A glutamate stands out from a helix of the target, a DUF1398 family protein from Bacillaceae, and the starting antibody Fv meets it with both a salt bridge and a hydrogen bond. The rest of the site includes more of that helix and nearby loops, which mix hydrophobic and polar side chains.

Target sequence: MLDELSQRGINEYEIEVATGQATYKGVYKEFKTDSQVNLVVSDNFNRKKVLAAIANISLPFLAFLQEIAEAGIVSYRVLIQEKKVLYLGARGEEIEEQLKI

Starting Fv: VH: DVQLQESGPSLVKPSQTLSLTCSVTGDSITNDRWSWIRKFPGNRLEYMGFVNSSGRAKYNPSLKSRISITRDTSKNQYYLDLNSVTTEDTATYYCANKNLKYWGQGTLVTVSA VL: DIVLTQSPATLSVTPGNSVSLSCRASQSVDVLLHWYQQKSHESPRLLIKYATFRMSGIPSRFSGSGSGTDFTLSINSVETEDFGMYFCQQSYQQPRTFGGGTKLEIK

Predicted structure:
């Protein structure tokens, strides 16, 4: 997945957790997907719940979004070349995940 | 262990306000979001709405003009007010957390003259 | 609102036999479909979240399957304690909605 995006010139993408809308960004271009869902993001940031959702590799995408929405994540960015994910809460809370090769 | 318990009147007259209290023990209500659900005769369930930890609420559009969900963090309680009730509001009312994992025992409220 | 249609409305079964309960959504809810059990005079109990993920403490004879619009709750070797109402519930779109329920009763 990430290798295919990098080969197409995409540097990063960001997911809006409430809607599942993705914004893909490259050096020359960006594009957005349609909204998929209408989730309610919790106003309580919960680091343990975020880490638990990340650790559960069997979660389908929208189930993952619901789990992190309930943990207070408003968006996350995938930085493709750096192989990391930045999760953002509403009050500036951040969690970094380093992706393994 | 999170436990929830509903309390309030079991009989309300038409046109009055139905008011219920949910008492939460085992955790602070600021650690979750809290909802009200009702079950009509005939087993139909309706999600009425919820209040978040900051006190903001979201409601089922079918109830928006009549419903209020509020909380008191010092008492660890949250509340349902349903205005202008009719006999069609007769139901068992449950409190639960927002994601419906923890439920109260339910309280039957009858709306009758 | 997303309508969830459960079938059958009533399912009679002899303990030890297996059953399947259906939930059909009026539009795709992806995997955001959850199953509850409600026994007489009790509150609902969450059995399965996200279509297939069994909650801690729920017996392994319960399993869920499906995605999109068609979902199934299966109970292998029904026990007498399993009789009661079963509801599906979607979290894909506000407001959350429930199916009309399936009553599981002794044959």
């Amino acid at each position: 997945m990430l290798d295919e995006l990098s080969q197409r010139g995409i540097n990063e993408y960001e997911i809006e957790v409430a809607t599942g809308q993705a914004t893909y960004k490259g050096v020359y271009k960006e594009f957005k997907t349609d909204s998929q869902v209408n989730l309610v993001v919790s106003d309580n940031f919960n680091r343990k719940k975020v880490l638990a959702a990340i650790a559960n590799i069997s979660l389908p995408f929208l189930a993952f979004l619901q789990e992190i929405a309930e943990a207070g994540i408003v968006s996350y960015r995938v930085l493709i070349q750096e192989k990391k994910v930045l999760y953002l809460g509403a009050r500036g809370e951040e969690i970094e995940e380093q992706l393994k090769i | 262990d999170v436990q929830l318990q509903e309390s309030g009147p079991s009989l309300v007259k038409p046109s009055q306000t139905l008011s219920l209290t949910c008492s939460v023990t085992g955790d602070s209500i600021t650690n979750d979001r809290w909802s009200w659900i009702r079950k009509f005769p005939g087993n139909r369930l309706e999600y009425m709405g919820f209040v978040n930890s900051s006190g903001r609420a979201k409601y089922n559009p079918s109830l928006k003009s009549r419903i209020s969900i509020t909380r008191d963090t010092s008492k660890n309680q949250y509340y349902l007010d349903l205005n202008s009730v009719t006999t069609e509001d007769t139901a068992t009312y449950y409190c639960a957390n927002k994601n419906l994992k923890y439920w109260g025992q339910g309280t039957l409220v009858t709306v009758s003259a | 609102d997303i309508v969830l249609t459960q079938s059958p409305a009533t399912l009679s079964v002899t303990p030890g036999n297996s059953v399947s309960l259906s939930c059909r959504a009026s539009q795709s809810v992806d995997v955001l479909l959850h199953w509850y059990q409600q026994k007489s005079h009790e509150s609902p109990r969450l059995l399965i979240k996200y279509a297939t993920f069994r909650m801690s403490g729920i017996p392994s004879r319960f399993s869920g399957s499906g995605s999109g619009t068609d979902f199934t709750l299966s109970i292998n070797s029904v026990e007498t304690e399993d009789f009661g109402m079963y509801f599906c519930q979607q979290s894909y779109q506000q407001p959350r909605t429930f199916g009309g329920g399936t009553k599981l009763e002794i044959k």

Every structure here is predicted, and every change in binding is calculated rather than measured. Antibody residues carry H: for the heavy chain or L: for the light chain, numbered sequentially along each, while target residues have no prefix. Each round makes a replacement in the reference, the best design so far, and is judged against it.

Round 1 makes L:Leu32→Val in CDR-L1, where the leucine rests against Leu62 and Gln66 of the target helix. Computed binding goes down sharply. The variant cannot be placed reliably on the target, so its contacts are unknown, but a shorter side chain that branches near the backbone may fail to reach the helix.

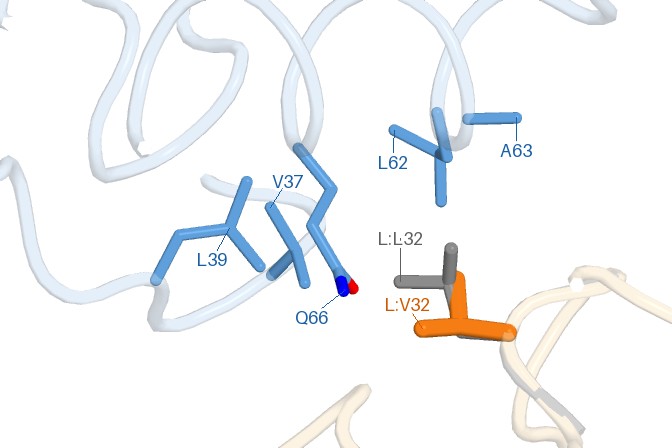
L:Leu32→Val is overlaid on the reference pose near Leu62, Ala63 and Gln66, with the old side chain gray, the new one orange and target residues blue. In every panel, a dashed line is a polar contact in that particular model; some don't hold up in repeat predictions, and the text doesn't count them.

Round 2 tries L:Phe53→Tyr in CDR-L2, whose ring lies on the loop residues Ser58, Leu59 and Pro60. Predicted affinity is essentially unchanged, and the phenylalanine stays. Tyrosine keeps Leu59 and Pro60 and hydrogen-bonds to the Ser58 backbone. That bond may only repay the cost of taking the polar groups away from water.

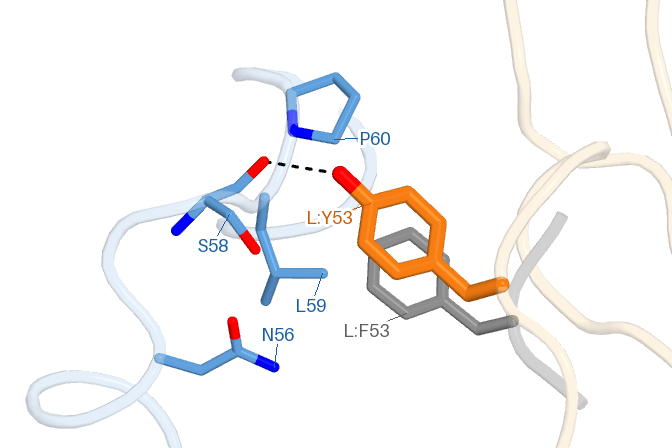
L:Phe53→Tyr is shown with Ser58, Leu59 and Pro60.

In round 3, L:Asp30→Tyr replaces a CDR-L1 residue that touches Leu62. The calculation strongly disfavors it. No dependable complex emerges. An aromatic ring can suit a leucine neighbor, but here it may be too bulky, or the aspartate may help shape its own loop.

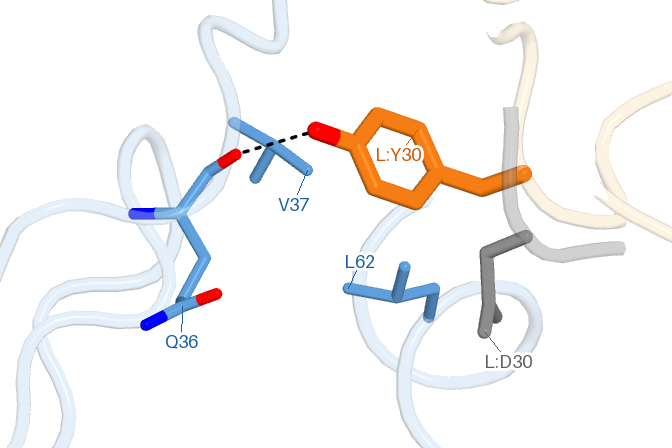
L:Asp30→Tyr appears beside Gln36, Val37 and Leu62.

Round 4 moves to CDR-H1 with H:Arg33→Lys. The arginine hydrogen-bonds to the Val40 backbone and leans on Ser42. This variant is expected to be a much weaker binder, and its placement is uncertain. Lysine keeps the charge, so in this design the arginine's reach or hydrogen-bonding geometry may be what matters.

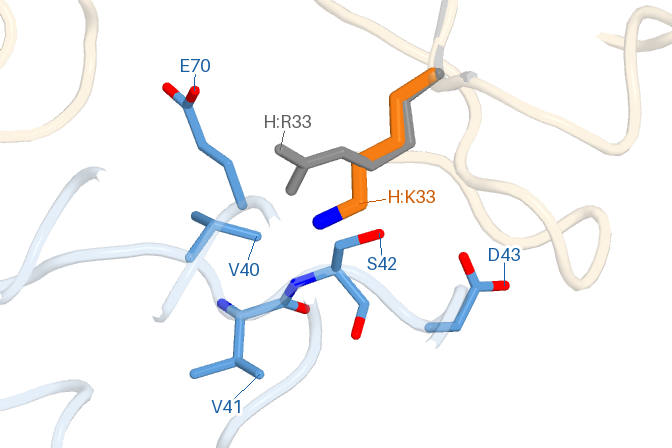
H:Arg33→Lys is overlaid on the reference pose near Val40, Val41, Ser42 and Asp43.

Round 5 makes L:Tyr50→His in CDR-L2. The tyrosine lies across Leu59, Ala63, Gln66 and Glu67, and hydrogen-bonds to Glu67, the helix glutamate that also pairs with L:Lys49. The replacement is expected to reduce affinity greatly. With no trustworthy structure to inspect, one can only suggest that the smaller, more polar ring covers this patch poorly.

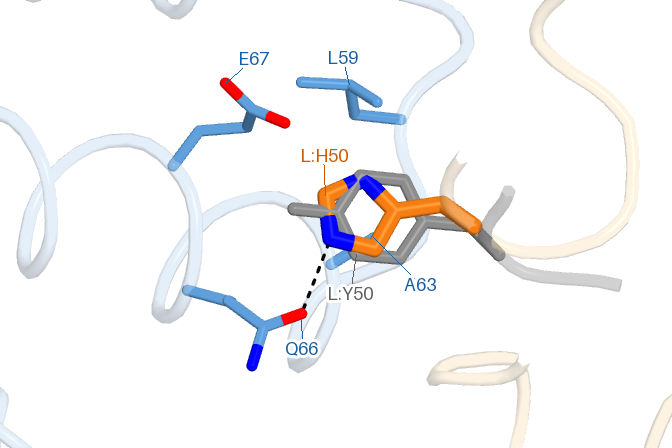
L:Tyr50→His is drawn with Leu59, Ala63, Gln66 and Glu67.

In round 6, L:Tyr92→Trp alters a CDR-L3 residue that hydrogen-bonds to the Gln36 backbone and contacts Val37 and Leu62. Computed binding falls steeply, leaving the starting design as the reference. The prediction settles on no clear arrangement. Tryptophan lacks the hydroxyl and is wider, and either difference could spoil the fit.

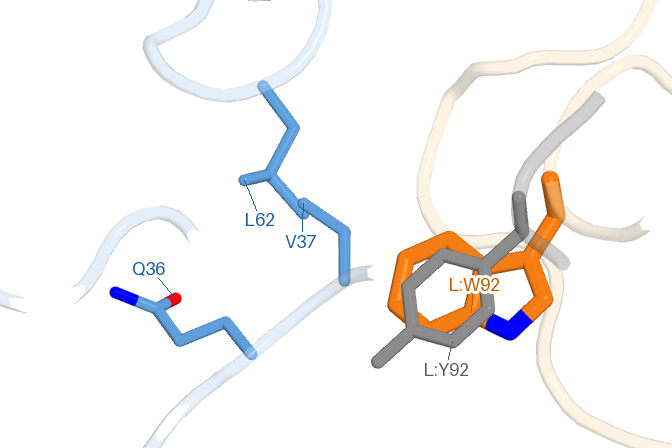
L:Tyr92→Trp is shown near Gln36, Val37 and Leu62.

Round 7 makes H:Lys98→Phe in CDR-H3, where the lysine has no consistent contact with the target. The replacement is expected to enhance affinity, and the variant becomes the reference. The new ring settles against Val40, probably burying hydrophobic surface that a flexible, charged side chain leaves uncovered.

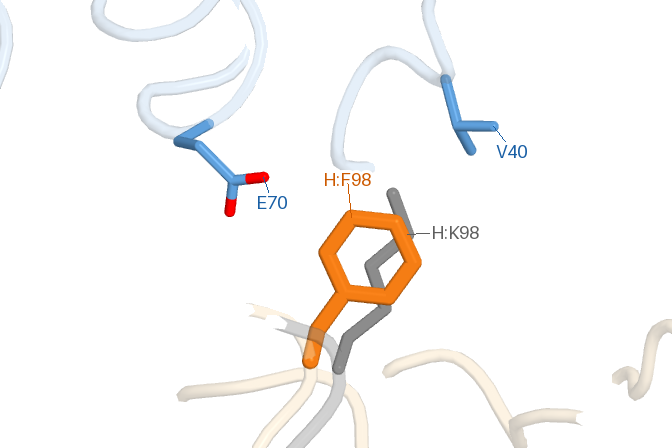
H:Lys98→Phe appears with Val40 and Glu70.

Round 8 tries L:Gln94→Arg in CDR-L3, where the glutamine also sits against Val40. Computed binding goes down, so the glutamine is retained. Arginine only grazes Asn38 and Val40, which suggests that its long, charged side chain gives up a close fit without finding a partner.

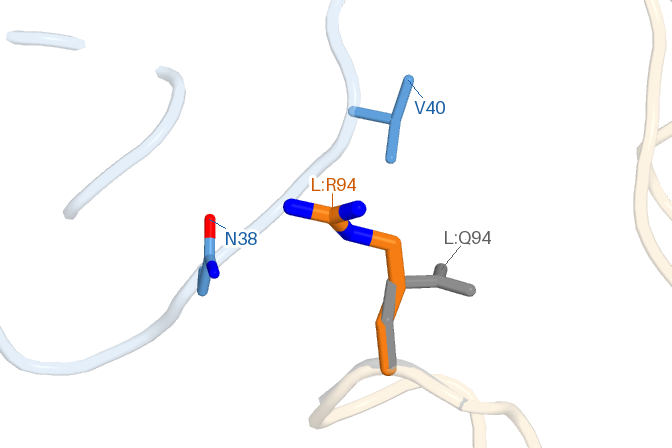
L:Gln94→Arg is drawn beside Asn38 and Val40.

Round 9 repeats L:Tyr50→His, now with H:Phe98 present. The tyrosine still spans Leu59, Ala63, Gln66 and Glu67 and bonds to the glutamate. The replacement is disfavored by the calculation, though less severely than before. Histidine keeps a hydrogen bond to Glu67 and touches Ala63 and Gln66, while the L:Ser91 backbone gains a bond to Gln66. The packing against Leu59 and Glu67 is gone, and polar bonds apparently cannot make up for it.

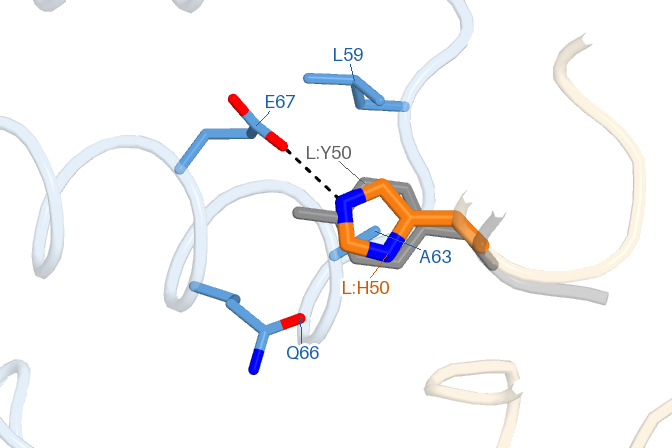
L:Tyr50→His is seen among Leu59, Ala63, Gln66 and Glu67.

In round 10, L:His34→Asn changes a CDR-L1 residue that only brushes Gln66. Computed binding holds about level, and the reference stands. Asparagine makes no lasting contact, and Gln66 loses both its packing with L:Leu32 and its hydrogen bond with L:Ser91. Those interactions may therefore contribute little.

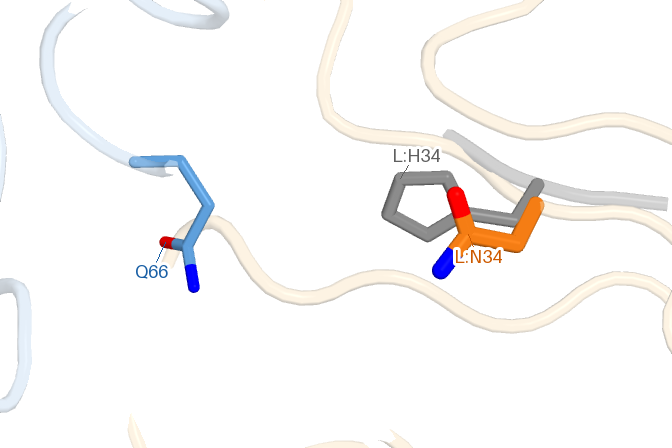
L:His34→Asn is shown with Gln66.

Round 11 makes L:Leu32→Tyr, returning to the leucine that meets Leu62 and Gln66. A far weaker binder is expected, and no reliable pose is found. Since both the smaller valine and the larger tyrosine fare badly, the space against the helix seems closely matched to leucine's size and shape.

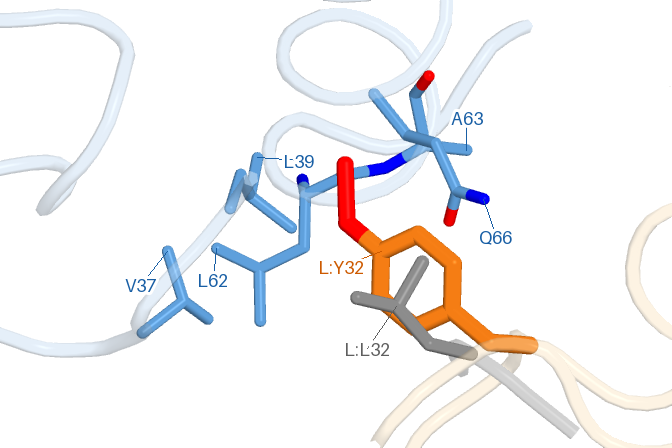
L:Leu32→Tyr appears near Val37, Leu39, Leu62 and Gln66.

Round 12 tries L:Tyr50→Asn at the ring that covers Leu59, Ala63 and Gln66 and bonds to Glu67. The calculation disfavors it heavily. Its contacts cannot be read with confidence, but asparagine, although able to hydrogen-bond, probably offers too little reach and surface.

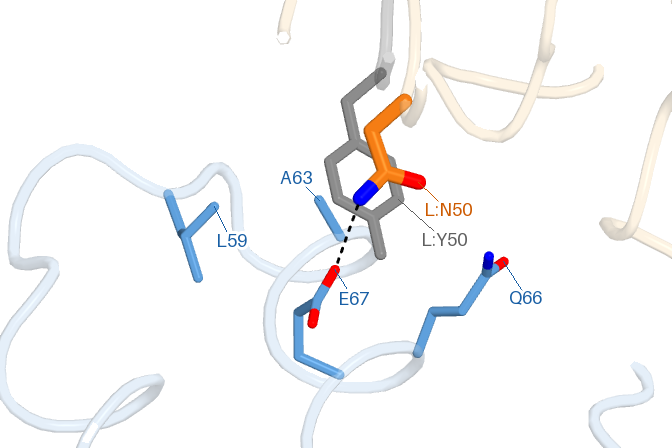
L:Tyr50→Asn is drawn with Leu59, Ala63, Gln66 and Glu67.

In round 13, H:Asn99→Pro replaces a CDR-H3 residue in marginal contact with Glu70. Computed binding goes up, and the proline joins H:Phe98 in the reference. It rests against Glu70, and the framework residue L:Lys49 gains a salt bridge to that same glutamate. Proline restricts the backbone, so it may hold the loop in a shape that lets these charges meet.

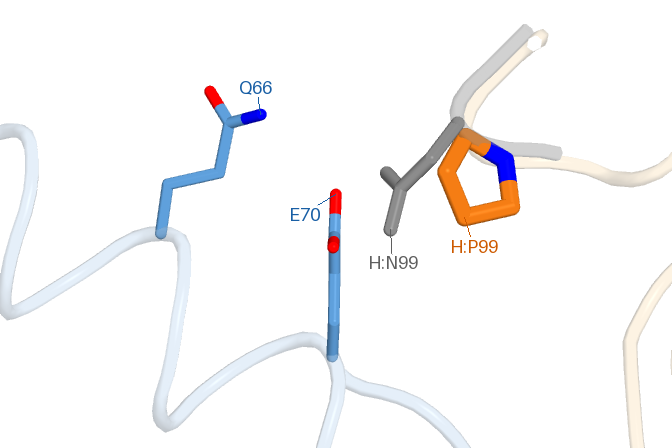
H:Asn99→Pro is shown beside Gln66 and Glu70.

Round 14 makes H:Asn52→Arg in CDR-H2, where the asparagine lies against Asp43. The calculation has no real preference, so the asparagine remains. Arginine hydrogen-bonds to the Val41 backbone and forms no salt bridge with Asp43, apparently trading one modest contact for another.

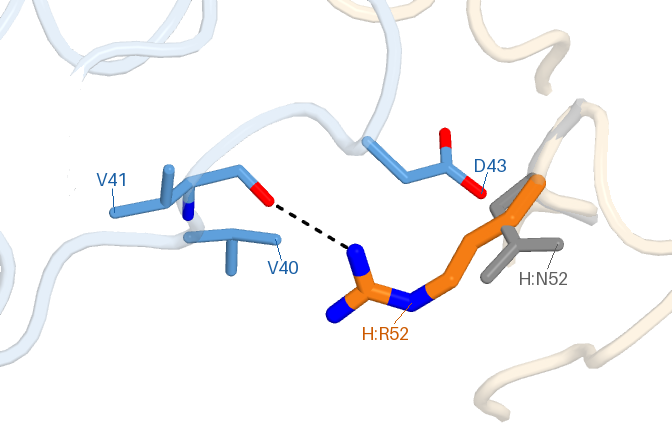
H:Asn52→Arg appears with Val40, Val41 and Asp43.

Round 15 revisits H:Arg33→Lys, with the arginine still bonded to the Val40 backbone and touching Ser42. This time the replacement is expected to enhance affinity greatly, and it enters the reference. Lysine lies along Val40 and Asp43, hydrogen-bonds to the Val41 backbone and forms a salt bridge with Asp43. Its neighbor H:Asp32 now contacts Ser42, bonding to it and to the Asp43 backbone. In exchange, the backbones of H:Thr30 and H:Asn31 release Asn44, and H:Asn52 leaves Asp43.

The new charge pair and the rearranged loop contacts plausibly explain the gain. Only H:Phe98 and H:Pro99 distinguish this variant from that of round 4, so one or both presumably make the arrangement possible. A replacement's predicted effect can reverse when its surroundings change.

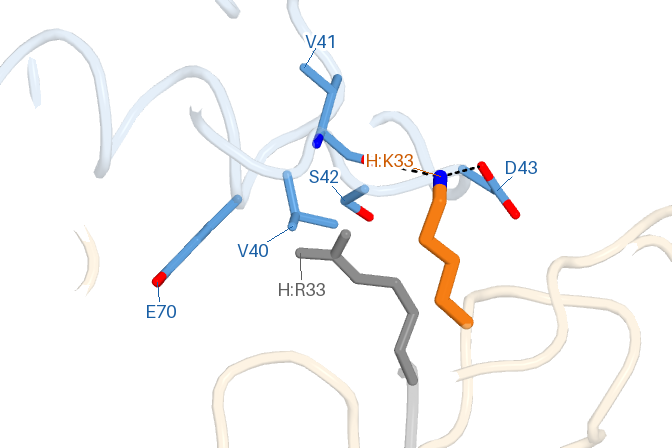
H:Arg33→Lys is drawn with Val40, Val41, Ser42 and Asp43.

Round 16 makes L:Tyr50→Phe, removing only a hydroxyl. In this reference the tyrosine contacts Ala63, Gln66 and Glu67 and hydrogen-bonds to both the side chain and the backbone of Glu67. Computed binding drops a long way. Phenylalanine keeps the packing and reaches Leu59, but cannot make the hydrogen bonds. Across the interface, H:Asp32 loses its hold on Ser42 and the Asp43 backbone, while H:Thr30 and H:Ser53 bond to Asn44 and H:Asn52 returns to Asp43. The hydroxyl thus seems to help position the whole Fv.

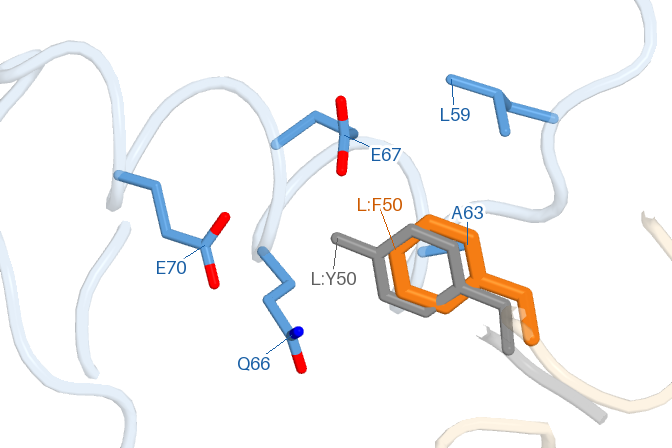
L:Tyr50→Phe is shown among Leu59, Ala63, Gln66 and Glu67.

In round 17, H:Phe50→Ile changes a CDR-H2 ring that rests on Val40. Expected affinity hardly moves, and the phenylalanine is kept. Isoleucine only skims Val40, and H:Lys33 also loses its packing there, so these particular contacts appear dispensable.

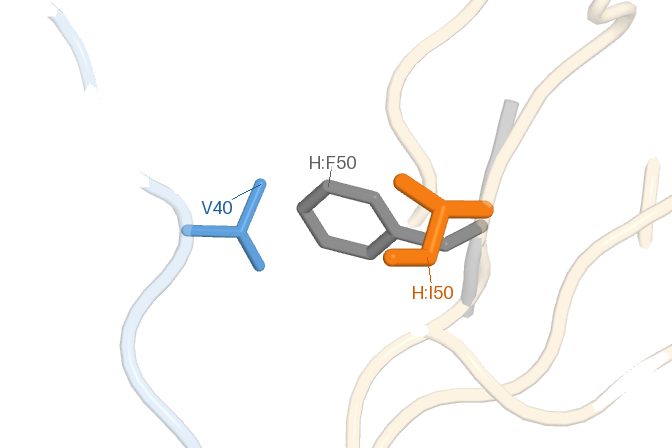
H:Phe50→Ile appears next to Val40.

Round 18 tries H:Phe98→Leu, at a ring that by now touches Val40, Ser42 and Glu70. The variant is expected to be a weaker binder and is set aside. Leucine retains only Val40. H:Asp32 loses its packing with Ser42 and its bond to the Asp43 backbone, although it also escapes that aspartate's like charge. The broad ring probably bridges the target's loop and helix in a way that leucine cannot.

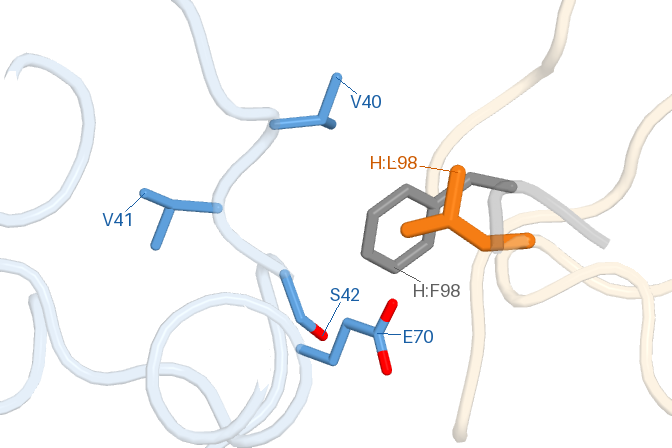
H:Phe98→Leu is drawn with Val40, Ser42 and Glu70.

The best design overall is the reference from round 15, carrying H:Arg33→Lys + H:Lys98→Phe + H:Asn99→Pro. It is expected to be a much stronger binder than the starting Fv, and its interface is predicted with confidence.

Final Fv: VH: DVQLQESGPSLVKPSQTLSLTCSVTGDSITNDKWSWIRKFPGNRLEYMGFVNSSGRAKYNPSLKSRISITRDTSKNQYYLDLNSVTTEDTATYYCANFPLKYWGQGTLVTVSA VL: DIVLTQSPATLSVTPGNSVSLSCRASQSVDVLLHWYQQKSHESPRLLIKYATFRMSGIPSRFSGSGSGTDFTLSINSVETEDFGMYFCQQSYQQPRTFGGGTKLEIK

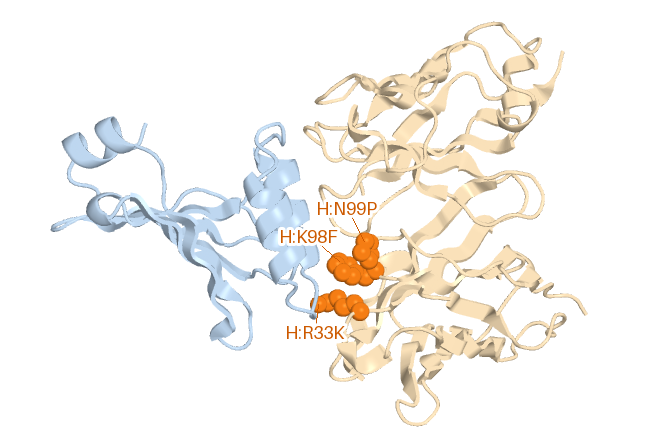
The whole final complex shows the target in pale blue, the binder in pale orange and the side chains that differ from the start as orange spheres.

Along the target helix, the predictions favor a close fit from the light chain. Both the ring and the hydroxyl of L:Tyr50 appear necessary at Glu67, and L:Leu32 suits the space by Leu62, with L:Asp30 and L:Tyr92 alongside. L:Lys49 supplies a positive charge for Glu67 and Glu70, although no round replaces it. From the heavy chain, they favor an aromatic ring at H:98 spanning Val40, Ser42 and Glu70, a proline at H:99 against Glu70 and, with those in place, a lysine at H:33 paired with Asp43.

The predictions disfavor histidine, asparagine or phenylalanine at L:50, valine or tyrosine at L:32, added aromatic bulk at L:30 or L:92, arginine at L:94, and lysine or leucine at H:98. They are largely indifferent to the replacements tried at L:34, L:53, H:50 and H:52, where contacts come and go with little effect on computed binding.